Scientist: Our starting design is an antibody Fv against a bacterial MoaD/ThiS family protein.

The target is: MALKIEVEFSPVFQTAFQSSSVLIELDEDEGTVKGLLRRLSSESEGKITSLLFEEGSDSVLPGLMVMVNNRMFTGPALNEQVVHLRDEDRVSLLYFVSGG

The Fv is: VH: QVQLQESGPGLVKPSQTLSLTCTVSGYINDLLAYDNWIRQHPGKGLEWIGYIDYDGDTSYNPSLKSRVTISRDTSKNQFSLKLSSVTAADTAVYYCAREQPIRFYWGQGTLVTVSS VL: DVVMTQSPLSLPVTLGQPASISCRSSQSLVNEYGLYYLEWFQQRPGQSPRLLIYGGPFRASGVPDRFSGSGSGTDFTLKISRVEAEDVGVYYCYQDYTSPFTFGQGTKLEIK

How does it sit?

Colleague: It gathers around the target's tail, Phe96 to Gly100. VH Tyr34, VH Glu99 and VL Asp96 hydrogen-bond to Ser98, while CDR-H3 lies against the target's Pro62 and Gly63. Every structure and outcome here is computed, not measured. Numbering runs sequentially along each chain; binder residues carry VH or VL, and the rest are the target's.

Scientist: The first round puts histidine in place of VH Pro101, in CDR-H3. What happens?

Colleague: It ranks better and is carried forward. Proline rested against Gly63, Tyr95 and Phe96. Histidine touches Leu61, hydrogen-bonds to Tyr95 and forms a backbone hydrogen bond with Gly63. Proline lacks a backbone NH and a polar side chain, so the new bonds plausibly explain the gain. VH Arg103 also picks up a salt bridge with Glu54.

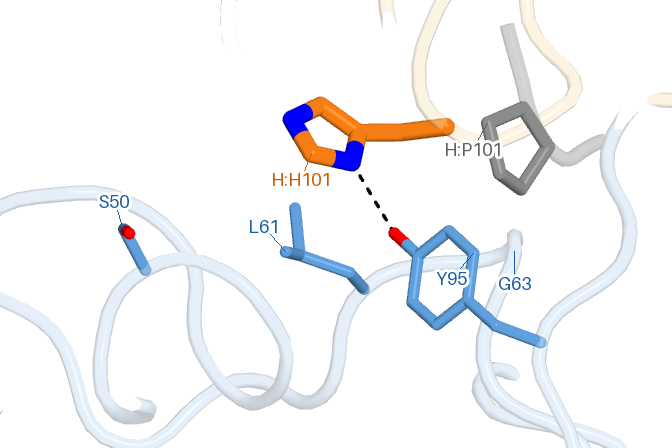
Histidine in place of VH Pro101 near Leu61, Gly63 and Tyr95, with the old side chain gray, the new one orange and target residues blue. Here and below, any dashes link polar atoms that lie close in one sampled model; the text counts only contacts that most of the models share.

Scientist: And arginine in place of VH Ile102, next door?

Colleague: That ranks far better, and we keep it. Isoleucine touched Pro62, Gly63 and Phe96. Arginine retains the latter two and hydrogen-bonds to Ser98, probably because its long chain can lie along the surface and still deliver a polar tip. VL Asn31 also gains a bond to the Gly100 backbone.

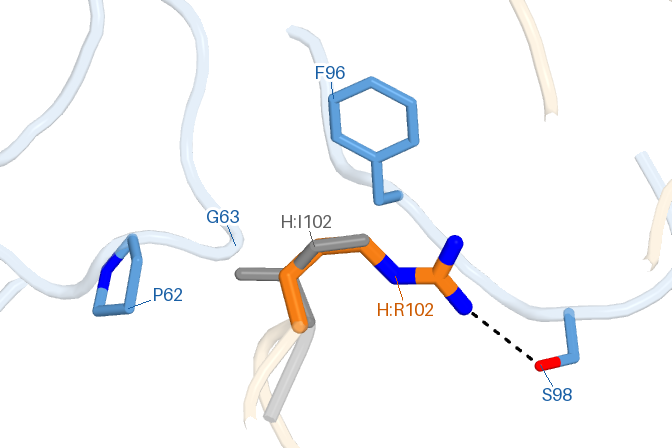
Arginine in place of VH Ile102, with Pro62, Gly63, Phe96 and Ser98.

Scientist: What about glycine in place of VH His101, with tyrosine in place of VL Leu35?

Colleague: The pair ranks worse than the best design so far and is dropped. Glycine loses histidine's hydrogen bonds and only grazes the target. Tyrosine, in CDR-L1, keeps leucine's contacts with Met65, Met72 and Phe96 but misses Leu94. Either edit could be responsible.

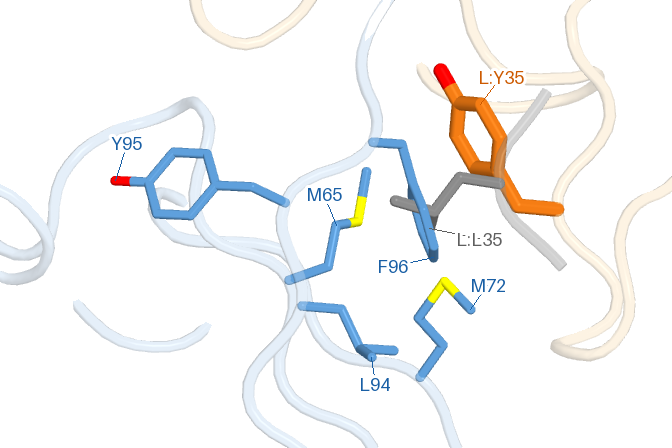
Tyrosine in place of VL Leu35, with Met65, Met72, Leu94 and Phe96.

Scientist: Glycine in place of VL Asn31, also in CDR-L1?

Colleague: Worse, so asparagine stays. It lay against Gly100 and bonded to its backbone, whereas glycine makes no lasting contact. The tip of the tail seems to benefit from a polar partner.

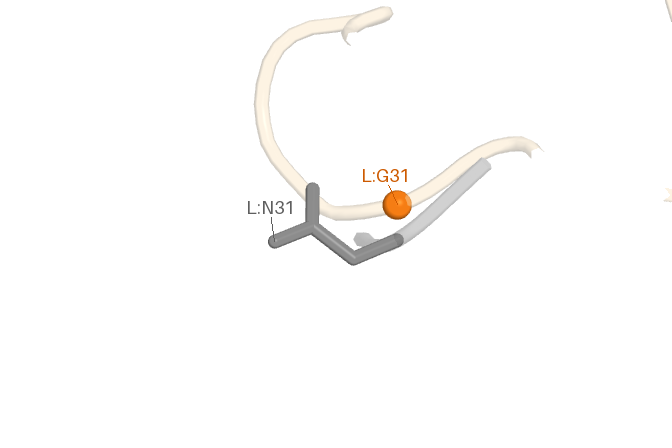
Glycine in place of VL Asn31, with the old binder laid onto the new pose.

Scientist: How does tyrosine in place of VL Ala60 fare, in CDR-L2?

Colleague: It ranks about the same and is not kept. The ring reaches Pro62, which alanine did not, but VH Leu31 and VH Leu32 lose touch with Ser50 and Leu51, perhaps offsetting that.

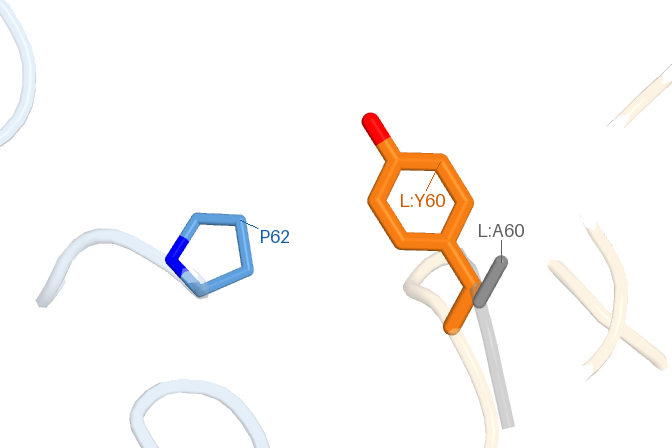
Tyrosine in place of VL Ala60, with Pro62.

Scientist: Next comes asparagine in place of VH Tyr34, in CDR-H1.

Colleague: The design ranks worse, and tyrosine remains. Its ring covered Val97 and Ser98, and it bonded to the Ser98 backbone. Asparagine hardly reaches either; though polar, it is probably too short.

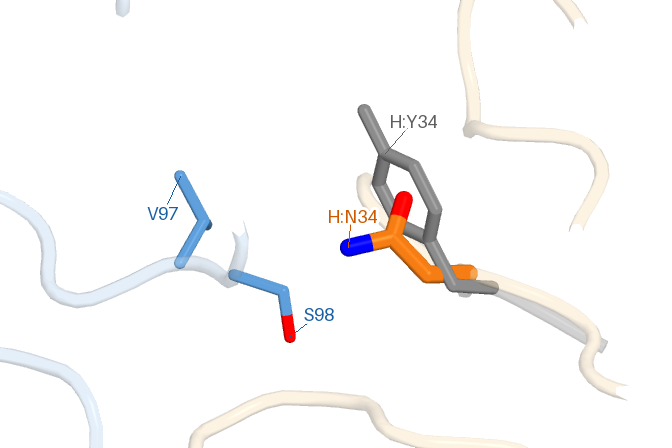
Asparagine in place of VH Tyr34, with Val97 and Ser98.

Scientist: Suppose we have alanine in place of VL Tyr37 and methionine in place of VL Tyr97?

Colleague: Together they rank far worse and are discarded. VL Tyr37 lay along Phe96, Val97 and Gly100, bonding to the Val97 backbone; alanine just brushes Phe96. VL Tyr97 rested on Gly100, which methionine scarcely meets. Flat rings likely suit this glycine-tipped tail, but we cannot apportion the loss.

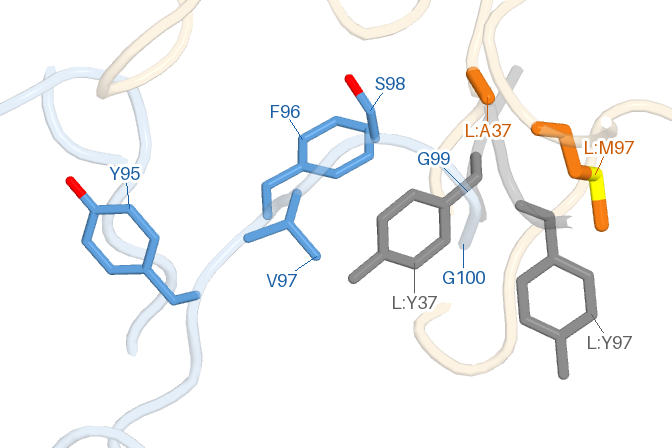
Alanine in place of VL Tyr37 and methionine in place of VL Tyr97, with the target's Tyr95 through Gly100.

Scientist: Back in CDR-H3, histidine in place of VH Arg103?

Colleague: The ranking is essentially unchanged, so arginine stays. Its salt bridge with Glu54 becomes a hydrogen bond, and the Pro62 contact persists. A full positive charge appears dispensable here.

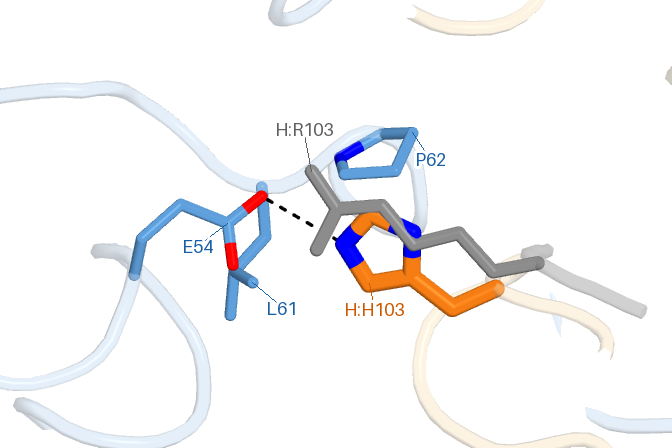
Histidine in place of VH Arg103, with Glu54, Leu61 and Pro62.

Scientist: Glutamine in place of VL Val30?

Colleague: It ranks level with the best design so far and is set aside. Neither side chain at this CDR-L1 position holds a contact with the target.

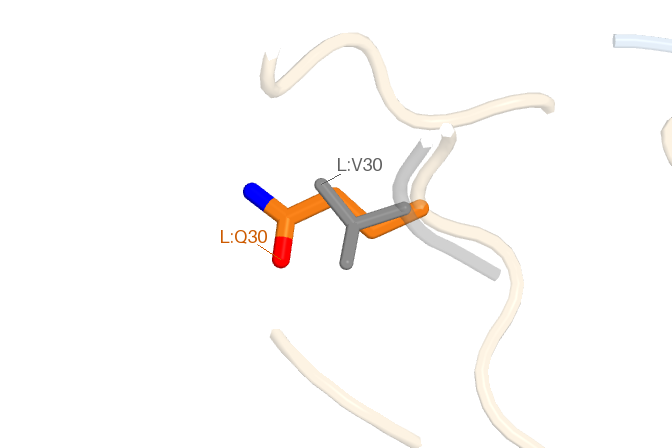
Glutamine in place of VL Val30, with no target residue near enough to draw.

Scientist: What does valine in place of VH Tyr34 do?

Colleague: It ranks worse and is dropped. Valine touches Ser98 but gives up Val97 and the backbone bond. VL Asn31 and VL Tyr37 lose their bonds to the tail too. Neither a small polar nor a small hydrophobic residue replaces tyrosine, suggesting that its reach and hydroxyl work together.

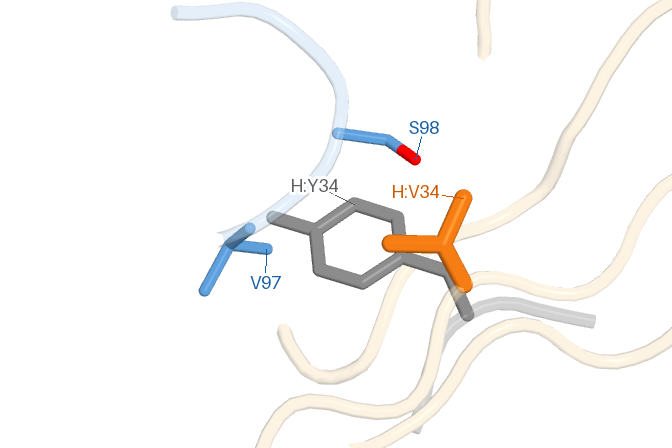
Valine in place of VH Tyr34, with Val97 and Ser98.

Scientist: And histidine in place of VH Arg103 together with glutamine in place of VL Val30?

Colleague: About the same, and neither is adopted. Histidine again trades the Glu54 salt bridge for a hydrogen bond, while glutamine stays clear of the target.

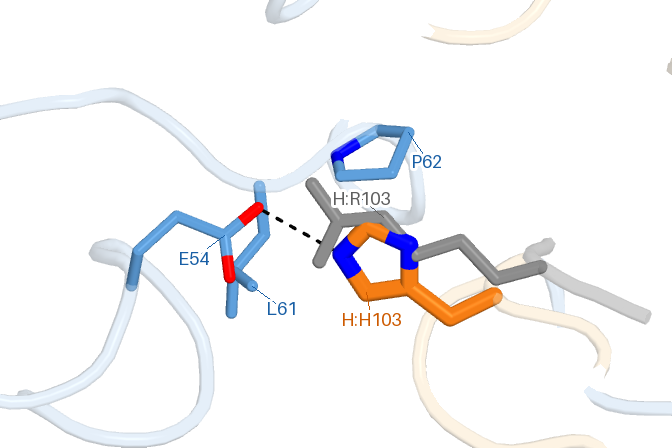
Histidine in place of VH Arg103 in the paired edit, with Glu54, Leu61 and Pro62.

Scientist: In the framework, histidine in place of VL Tyr54?

Colleague: That round ranks worse, so we retain tyrosine. It touched Pro62 and Phe96 and bonded to the Pro62 backbone. Histidine only skims Pro62, presumably because the smaller ring cannot span the gap.

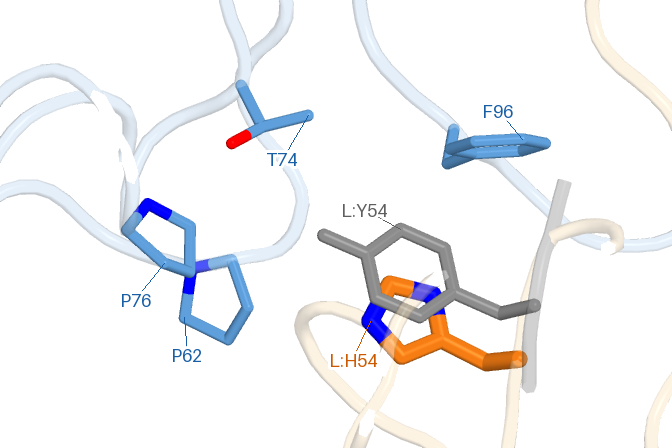
Histidine in place of VL Tyr54, with Pro62, Thr74, Pro76 and Phe96.

Scientist: How about glycine in place of VH His101 and isoleucine in place of VH Arg102?

Colleague: This ranks far worse, and both are dropped. Glycine forfeits the bonds to Gly63 and Tyr95. Isoleucine sits against Pro62 and Pro76, without arginine's Ser98 bond or Phe96 contact. The edits are not separated here, but the result fits the earlier gains at both positions.

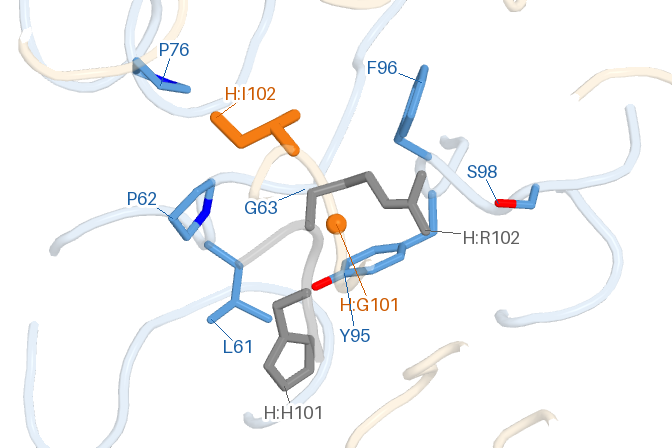
Glycine in place of VH His101 and isoleucine in place of VH Arg102, with Pro62, Gly63, Pro76, Tyr95, Phe96 and Ser98.

Scientist: Now histidine in place of VH Arg103 with tyrosine in place of VL Ala60?

Colleague: The combination ranks better and becomes the best design so far. Histidine hydrogen-bonds to Glu54 where arginine formed a salt bridge, and both new rings touch Pro62. Each edit alone made little difference. They may fit around that proline better together, though the contacts do not settle why.

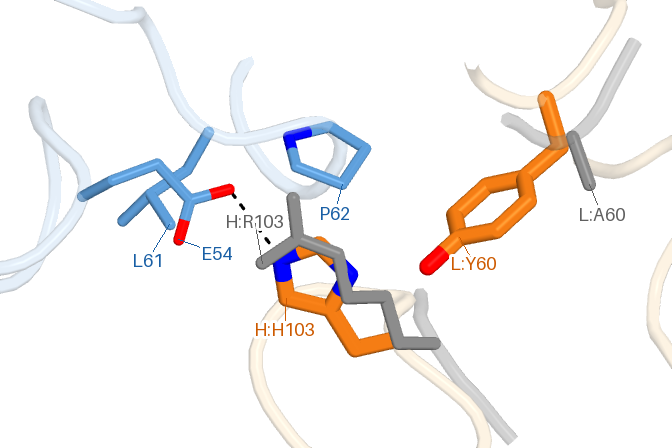
Histidine in place of VH Arg103 and tyrosine in place of VL Ala60, with Glu54, Leu61 and Pro62.

Scientist: Threonine in place of VL Asp96, in CDR-L3?

Colleague: Far worse, so aspartate stays. Threonine keeps the hydrogen bond to Ser98 and the backbone bond with Gly99, so its own contacts do not explain the drop. VL Asn31 loses its hold on Gly100, and aspartate's charge or shape may help organize the site.

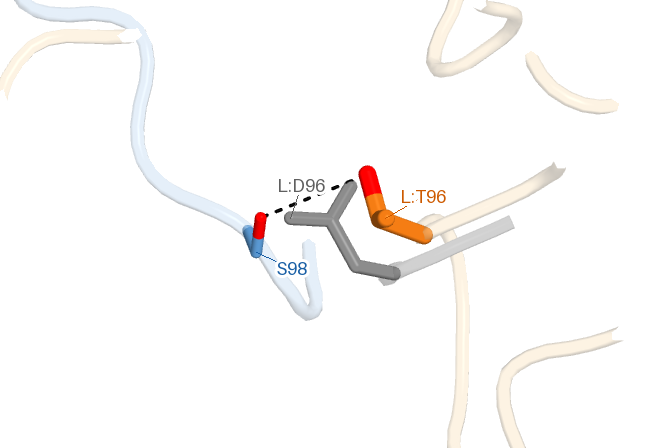
Threonine in place of VL Asp96, with Ser98.

Scientist: Which design comes out best overall?

Colleague: The one with VH His101, VH Arg102, VH His103 and VL Tyr60. It ranks far better than the start, and its interface is confidently predicted.

Its sequence is: VH: QVQLQESGPGLVKPSQTLSLTCTVSGYINDLLAYDNWIRQHPGKGLEWIGYIDYDGDTSYNPSLKSRVTISRDTSKNQFSLKLSSVTAADTAVYYCAREQHRHFYWGQGTLVTVSS VL: DVVMTQSPLSLPVTLGQPASISCRSSQSLVNEYGLYYLEWFQQRPGQSPRLLIYGGPFRYSGVPDRFSGSGSGTDFTLKISRVEAEDVGVYYCYQDYTSPFTFGQGTKLEIK

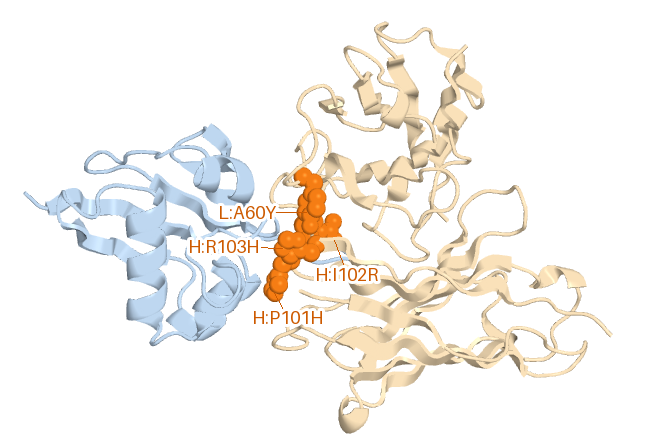
The final complex, with the target pale blue, the binder pale orange and side chains that differ from the start as orange spheres.

Scientist: So what does this target want from a binder?

Colleague: The predictions favor surrounding its tail with rings and hydrogen-bonding groups. That means tyrosine at VH 34 to reach the Ser98 backbone, arginine at VH 102 and aspartate at VL 96 to meet Ser98, and asparagine at VL 31 for Gly100. The tyrosines at VL 37 and VL 97 also appear valuable, though they were only changed together.

Around Pro62 and Gly63, the predictions favor histidine at VH 101, tyrosine at VL 54, and histidine at VH 103 paired with tyrosine at VL 60. They argue against shortening side chains that reach the target's backbone, stripping CDR-H3 of its hydrogen bonds, or assuming that threonine can stand in for VL Asp96 just because its contacts look alike.